Mutations in a minibinder against a Dehalococcoides hydrogenase maturation protease

The target was a hydrogenase maturation protease from Dehalococcoides.

Target sequence: MFFNPGDESPKPILVLGTGNILLSDEGAGVRCVERLSRFPVPEDVELYDGGTAAMDLLDVISGREKMFILDAVHGGDEPGMIYRFRPEDIKTQPKIDISFHQMGLMEILNLAKYHDAMPKDIIIYGIQPGSMAPGFELTPAVDKAVNRVVEMMKEELGIK

Starting minibinder: SFKKKIEAEIEKRAELAAALLNADEGAEASVEMKENDDGSVSVKVRVRDDDFVLAIPFKIKPQ

Backbone model:
């Protein structure tokens, strides 16, 4: 029996955008990743459009040194509010309501932990949505917040 | 003391938020706190730069 393992390890830093771009501001996380991809991305960073298919992400997230998750997050504030937190902080903040695709992602993180493949450092950037109506357009407040999160990600990643 | 521990953690998050916003000195910061039934404190630090606010929620326990 011959093994043909991939000879490339996954990049140590993952930026994962999640959400549904068909539901206006629900797609804010995916929009962040799409816009960030327009800049030169460091060689140790991978950008990934996770959409709403969290259960398919186990291989993508496994073994990373650092993972950023960009998503729409209901924190009880005005549209366009930006949150930065860790997964362990979710349970301690009852105003933060995680969407159904975030719940699936938490299950995938638990599976990664069970296999000793959990990313070592996980940061979530959340944007408070204004509209979840069918549509491709972001509301103006969330559109501005998406651009702002992209700037914060450039700072996090050392991009000029 | 627990009070000083909370203040130090708030200051760290406020400085982090200001750095990520690339905000000037004196950026407006506010703090929301709630004591939980188990004695821990849930905190949300907000820093404002122009039209944007970055919030950093966290929880802190006594020793």
């Amino acid at each position: 029996m011959f093994f043909n393992p991939g000879d490339e390890s996954p990049k140590p830093i993952l930026v994962l955008g999640t959400g549904n771009i068909l539901l206006s501001d629900e797609g804010a996380g995916v929009r962040c990743v799409e816009r960030l991809s327009r800049f030169p991305v460091p060689e140790d960073v991978e950008l990934y459009d996770g959409g709403t298919a969290a259960m398919d992400l186990l291989d993508v997230i496994s073994g990373r040194e650092k993972m950023f998750i960009l998503d729409a997050v209901h924190g009880g504030d005005e549209p366009g509010m930006i949150y930065r937190f860790r997964p362990e902080d979710i349970k301690t903040q009852p105003k933060i309501d995680i969407s159904f695709h975030q719940m699936g992602l938490m299950e995938i993180l638990n599976l990664a932990k069970y296999h000793d493949a959990m990313p070592k450092d996980i940061i979530i950037y959340g944007i408070q949505p204004g509209s979840m109506a069918p549509g491709f357009e972001l509301t103006p407040a969330v559109d501005k917040a998406v651009n702002r999160v992209v700037e914060m990600m450039k700072e996090e990643l050392g991009i000029k | 003391s627990f009070k000083k521990k909370i203040e130090a953690e708030i200051e760290k998050r406020a400085e982090l938020a200001a750095a990520l916003l690339n905000a000037d000195e004196g950026a407006e910061a506010s703090v929301e706190m709630k004591e939980n039934d188990d004695g821990s404190v849930s905190v949300k630090v907000r820093v404002r730069d122009d039209d944007f606010v970055l919030a950093i929620p966290f929880k802190i326990k006594p020793q």

Nothing was measured in the laboratory, so structures and outcomes alike were computed predictions.

In the first trial, p.Pro57Met produced tighter predicted binding. The proline, in the binder's third strand, had rested against target Phe85, Gln93 and Ile96. Methionine kept those neighbours, reached target Tyr83 and made a main-chain hydrogen bond with target Arg84. Proline has no amide hydrogen and fits poorly in a sheet, so replacing it probably extended the pairing between this strand and the target's. The mutant became the incumbent.

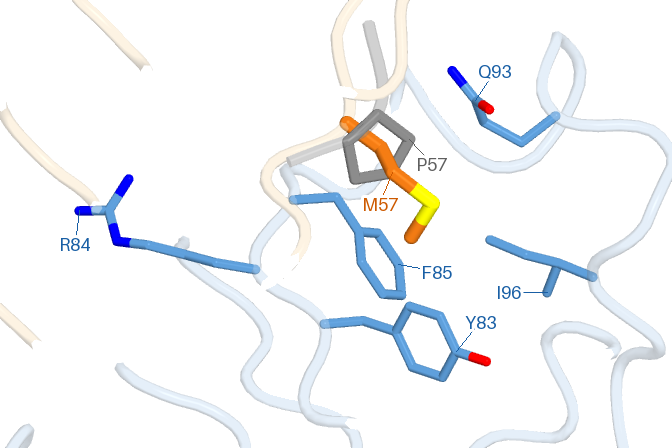
The p.Pro57Met site, with the old side chain gray, the new one orange, and target Tyr83, Arg84, Phe85, Gln93 and Ile96 blue. Here and below, any dashes link polar atoms that lie close in one sampled model; only those that persist from model to model count as bonds in the text.

Introduced into the binder's second strand, p.Arg46Lys gave a predicted affinity that was conserved. Lysine reproduced both the salt bridge to target Asp77 and the contact with target Met81, suggesting that either long, positive side chain would serve. The incumbent kept its arginine.

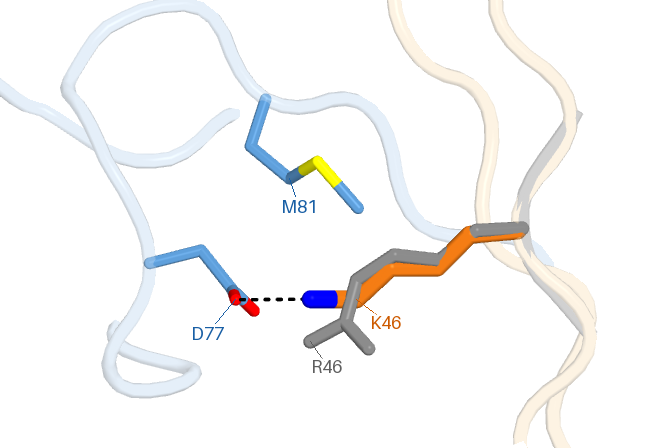
The p.Arg46Lys site with target Asp77 and Met81.

The p.Leu21Glu mutant was predicted to bind far less avidly than the incumbent and was discarded. This leucine, in the binder's first helix, had lain against target Met152. A carboxylate would plausibly be costly to bury beside that nonpolar side chain, but the mutant could not be placed reliably on the target, so its contacts were unknown.

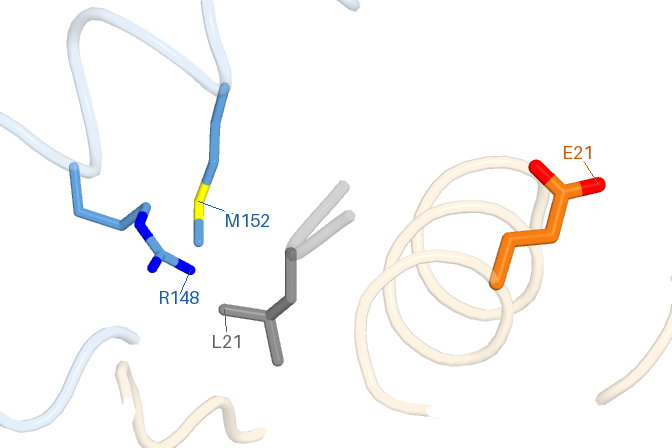
The p.Leu21Glu variant laid onto the earlier design's pose, with target Arg148 and Met152.

What p.Leu16Gly produced, in the same helix, was weaker predicted binding. Leucine had only grazed target Arg84, and glycine made no lasting contact, so the interface explained little. Glycine may have loosened the helix or its seating within the binder. Leucine stayed.

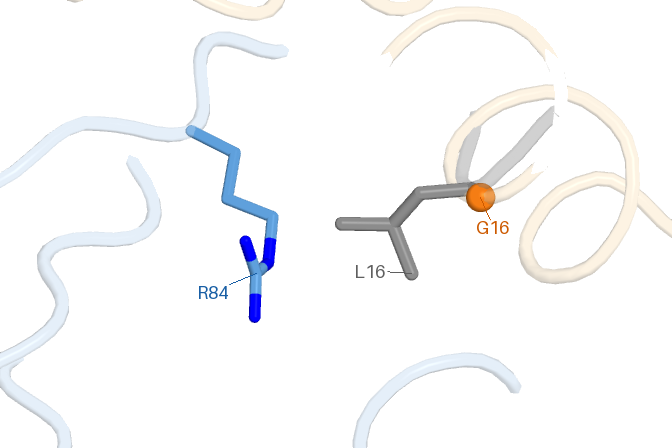
The p.Leu16Gly site with target Arg84.

With p.Leu21Ala, the computed affinity was about unchanged, and the incumbent stood. Alanine gave up the contact with target Met152, while its backbone formed a hydrogen bond to target Arg148. Binder Phe52 meanwhile left target Lys144 and picked up Met152, perhaps compensating. A small neutral residue was thus tolerated where glutamate had not been.

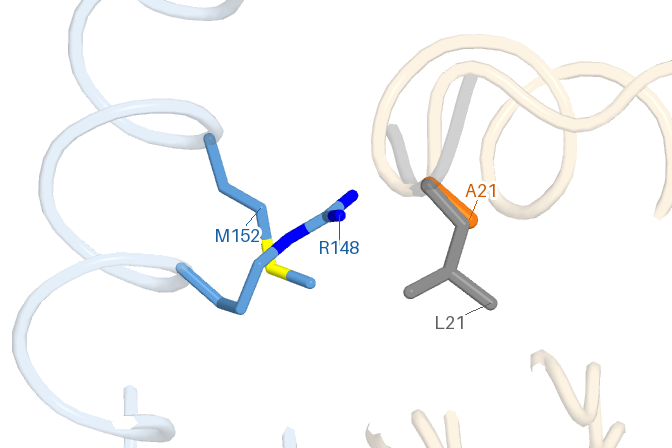
The p.Leu21Ala site with target Arg148 and Met152.

The p.Leu16Asp mutant was expected to bind less avidly than the incumbent and was dropped. Aspartate found no stable partner, although leucine had brushed the positive target Arg84, and binder Leu20 lost touch with target Glu155. Aspartate and glycine both favor helices less than leucine does, so the two results suggested a structural role for this position.

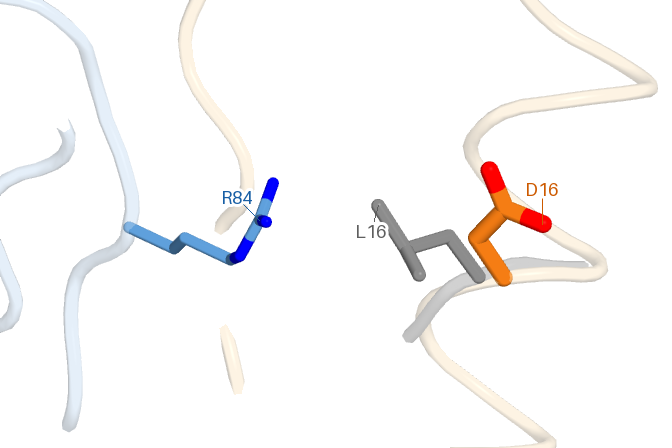
The p.Leu16Asp site with target Arg84.

In the binder's third strand, p.Val53Ile left predicted binding unaltered. Both beta-branched residues leaned on target Met81 and paired through the main chain with target Ile82. The extra carbon found nothing new to touch, and valine was retained.

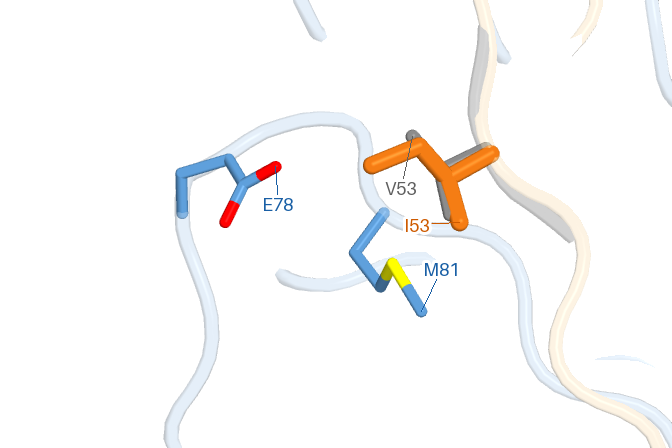
The p.Val53Ile site with target Glu78 and Met81.

Introduced one residue earlier, p.Phe52Glu improved the predicted affinity. The aromatic ring had lain across target Lys144, Ala145 and Arg148. Glutamate stayed against Arg148 and formed a salt bridge with it, while binder Asp51 gained one with Lys144. Matching the charge of this basic target helix apparently outweighed losing the ring and the main-chain bond from binder Val53 to target Ile82. The mutation was carried forward.

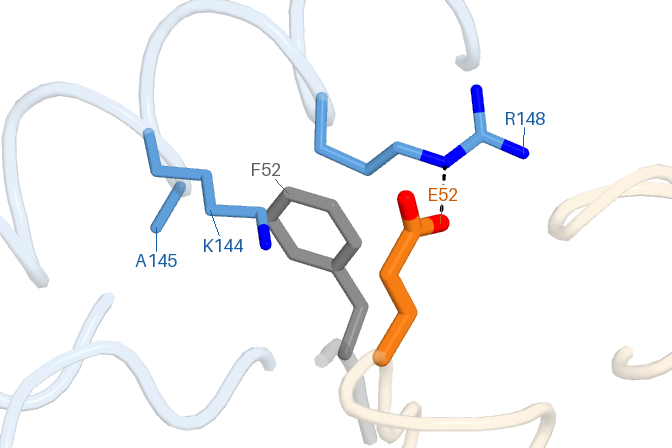
The p.Phe52Glu site with target Lys144, Ala145 and Arg148.

The p.Leu20Ile mutant was predicted to bind much as the incumbent did and was not adopted. From the first helix, leucine had touched target Met152, Glu155 and Glu156, with a backbone hydrogen bond to target Arg148. Isoleucine kept only Met152 and added target Arg84, while binder Leu21 slipped off Met152. This patch seemed to accept more than one arrangement of aliphatic side chains.

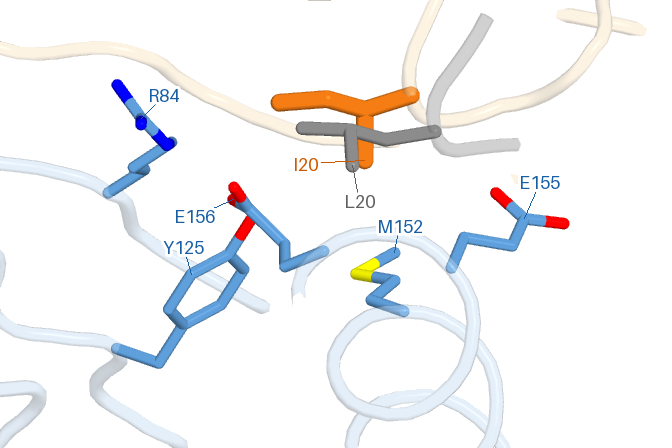
The p.Leu20Ile site with target Arg84, Tyr125, Met152, Glu155 and Glu156.

What p.Met57Ile produced was tighter modelled binding, making it the new incumbent. Isoleucine preserved the main-chain bond with target Arg84 and the contact with Ile96, but exchanged target Tyr83, Phe85 and Gln93 for Ile98. Elsewhere, binder Lys59 met target Asp89, and binder Ser42 lost a hydrogen bond to target Thr92. The gain may have come from a beta-branched residue that favors strands and suits the target's aliphatic side chains.

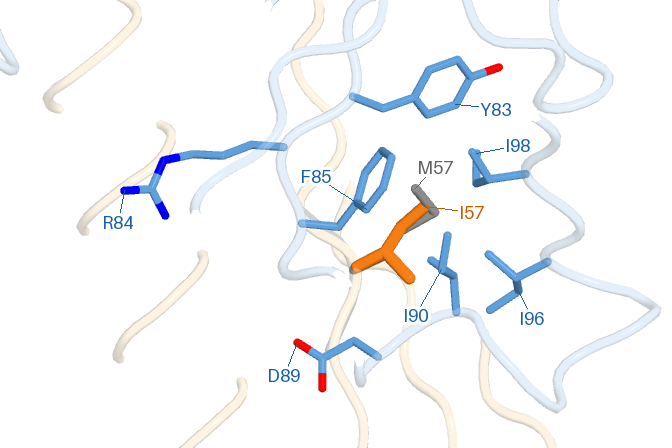
The p.Met57Ile site with target Tyr83, Arg84, Phe85, Ile96 and Ile98.

Placed in the binder loop before the third strand, p.Asp51Tyr compromised the predicted affinity. Aspartate had held a salt bridge with target Lys144, whereas tyrosine settled on nothing in the target. Charge seemed more useful here than bulk, and aspartate was kept.

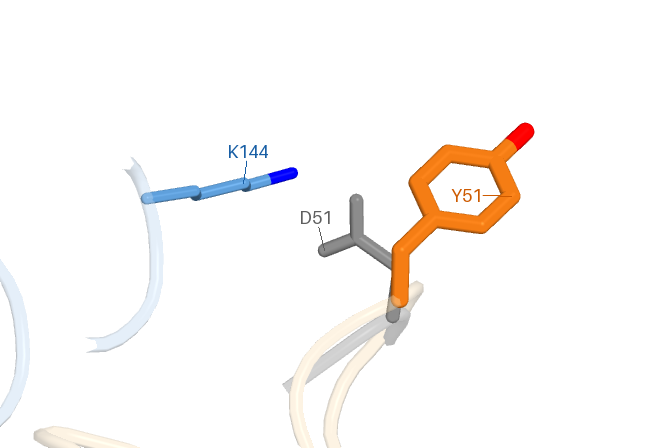
The p.Asp51Tyr site with target Lys144.

The p.Ile57Pro mutant, which restored the starting residue, was predicted to bind far less avidly than the incumbent. Proline touched target Tyr83, Phe85 and Ile96, but lost Ile98 and the main-chain bond with Arg84, and binder Lys59 parted from target Asp89. Methionine and isoleucine had both made that bond and both outperformed proline, strengthening the inference that strand pairing mattered here. Isoleucine remained.

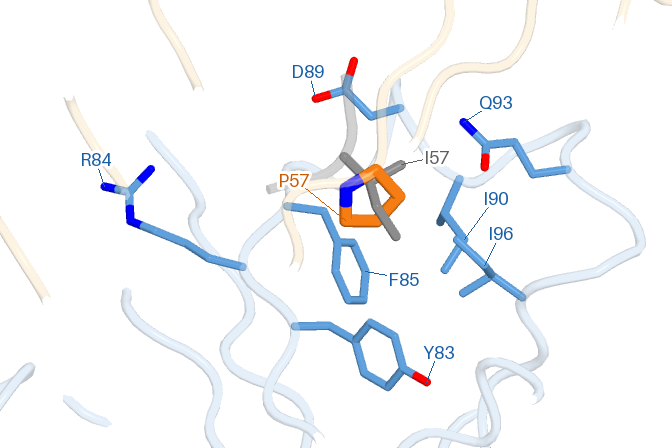
The p.Ile57Pro site with target Tyr83, Arg84, Phe85 and Ile96.

At the neighbouring strand position, p.Ile56Glu produced weaker predicted binding and was set aside. Glutamate lay against target Arg84 as isoleucine had, and even added a salt bridge to it, so the contacts did not account for the loss. Its lower strand propensity, or the cost of stripping water from its charge, may have been responsible.

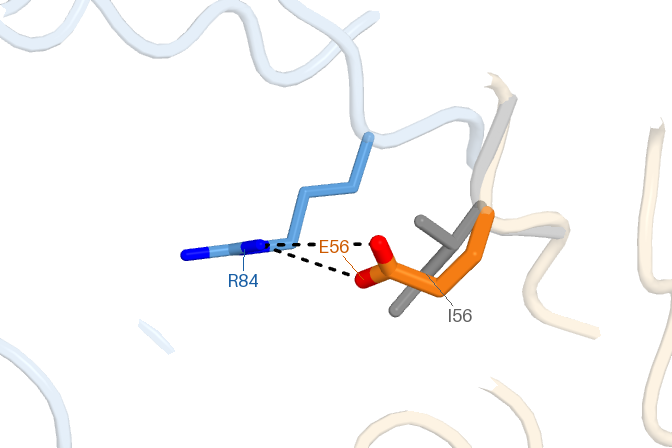
The p.Ile56Glu site with target Arg84.

The reversion p.Glu52Phe gave a lower computed affinity, so glutamate stayed. The ring rested on target Lys144 and Arg148, and binder Val53 regained its main-chain bond to target Ile82, but the salt bridge to Arg148 disappeared, as did binder Leu20's backbone bond to that arginine. The exchange had now favored glutamate in both directions, consistent with a preference for charge pairing.

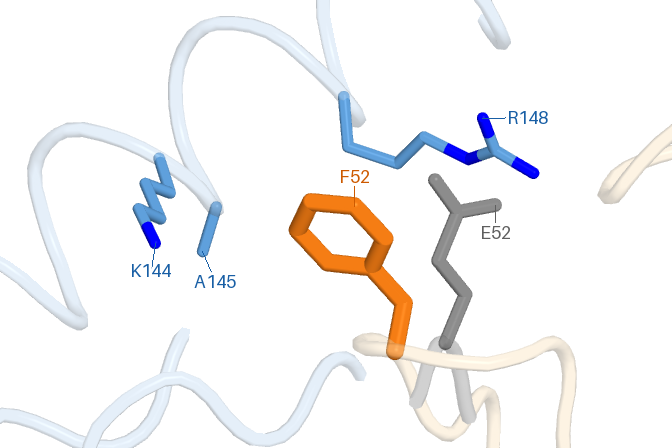
The p.Glu52Phe site with target Lys144, Ala145 and Arg148.

The p.Glu32Lys mutant was expected to bind about as well as the incumbent, which was retained. Neither residue engaged the target persistently from this spot in the binder's first strand. A salt bridge appeared between binder Arg46 and target Glu78, without evident benefit.

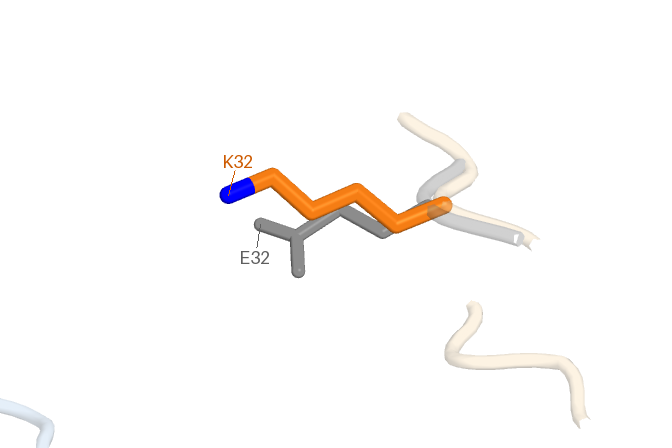
The p.Glu32Lys site, with no target residue near enough to be drawn.

Back in the first helix, what p.Leu20Arg produced was weaker predicted binding. Arginine kept leucine's contact with target Met152 and formed salt bridges with target Glu155 and Glu156, but brought its charge close to target Arg84. Repulsion plausibly outweighed the new pairings. Binder Leu21 also lost Met152, though that had been tolerated with p.Leu20Ile. The incumbent kept leucine.

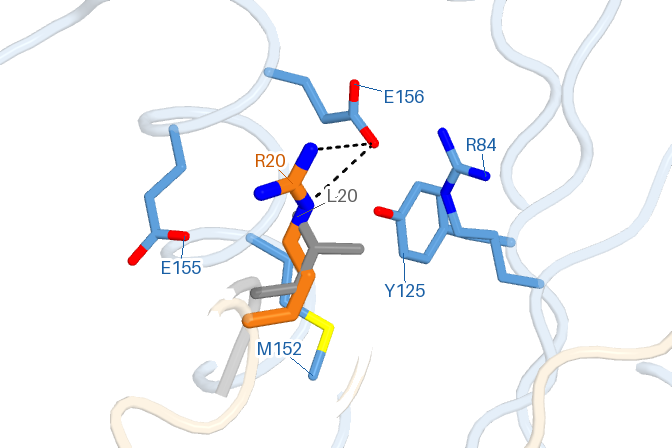
The p.Leu20Arg site with target Arg84, Tyr125, Met152, Glu155 and Glu156.

Introduced next door, p.Leu21Trp gave a predicted affinity that was compromised, and it was not kept. Tryptophan retained leucine's contact with target Met152 and backbone bond to target Arg148, while also pressing on that arginine and target Ile82. Around it, binder Leu20 lost its bond to Arg148, binder Glu52 shifted its packing from Arg148 to target Lys144, and binder Val53 paired again with Ile82. These exchanges gave no clear explanation, although the indole may have been too bulky.

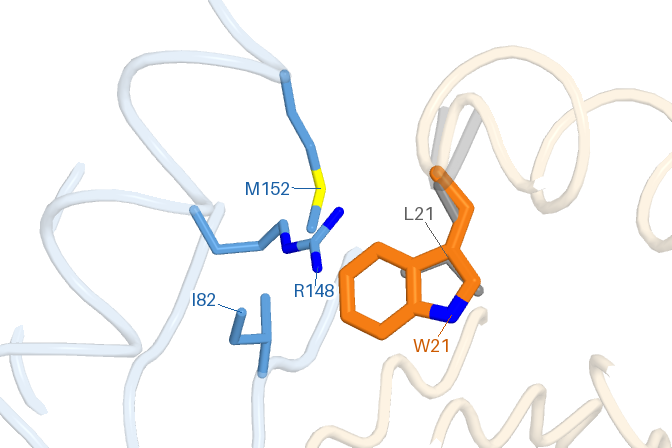
The p.Leu21Trp site with target Ile82, Arg148 and Met152.

The p.Leu54Met mutant was predicted to bind more avidly than the incumbent and replaced it. Leucine, in the third strand, had touched target Ile82 and Met152, and the longer, more flexible methionine reached target Arg84 as well. Binder Val53 recovered its main-chain bond with Ile82, binder Glu52 moved its packing to target Lys144, and binder Leu20 and Leu21 lost their backbone bonds to target Arg148. Several of those shifts had also accompanied p.Leu21Trp, so methionine's own fit seemed the likelier cause.

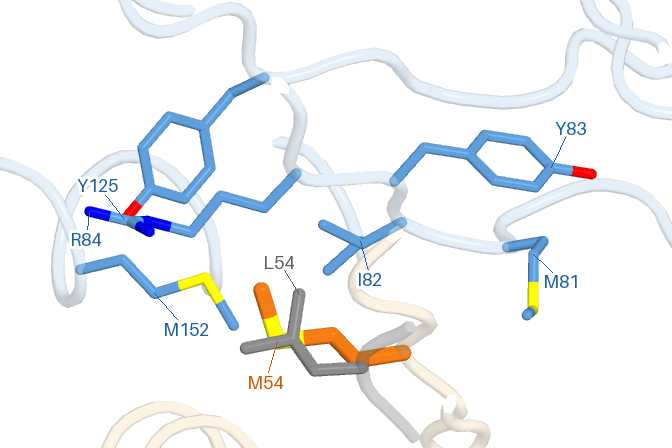
The p.Leu54Met site with target Met81, Ile82, Tyr83, Arg84, Tyr125 and Met152.

The best design overall differed from the start by p.Phe52Glu, p.Leu54Met and p.Pro57Ile, the last reached by way of methionine. It was predicted to bind far better than the starting design, and its interface was modelled with confidence.

Final minibinder: SFKKKIEAEIEKRAELAAALLNADEGAEASVEMKENDDGSVSVKVRVRDDDEVMAIIFKIKPQ

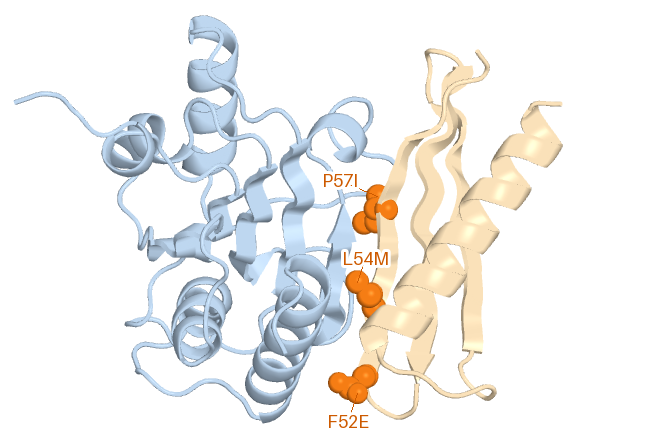
The whole final complex, with the target pale blue, the binder pale orange and the side chains that differ from the start as orange spheres.

Taken together, the predictions favored a binder whose third strand paired with target Ile82 and Arg84 through the main chain of residues 53, 55 and 57. Hydrophobic side chains suited this stretch: valine or isoleucine at 53 against target Met81, methionine at 54 reaching target Ile82, Arg84 and Met152, isoleucine at 56 along Arg84, and isoleucine at 57 against target Ile96. Beside it, they favored complementary charges, with binder Asp51 and Glu52 facing target Lys144 and Arg148, and arginine or lysine at binder position 46 facing target Asp77. In the binder's helix, they favored keeping Leu16, probably for the fold, with leucine or isoleucine at 20 and leucine or alanine at 21, near target Met152.

The predictions weighed most heavily against proline at binder position 57 and glutamate at 21. They also disfavored glycine or aspartate at 16, tryptophan at 21, and the aromatic residues tried in place of the acids at 51 and 52. A new salt bridge alone was not enough, since glutamate at 56 and arginine at 20 both found oppositely charged partners yet weakened predicted binding.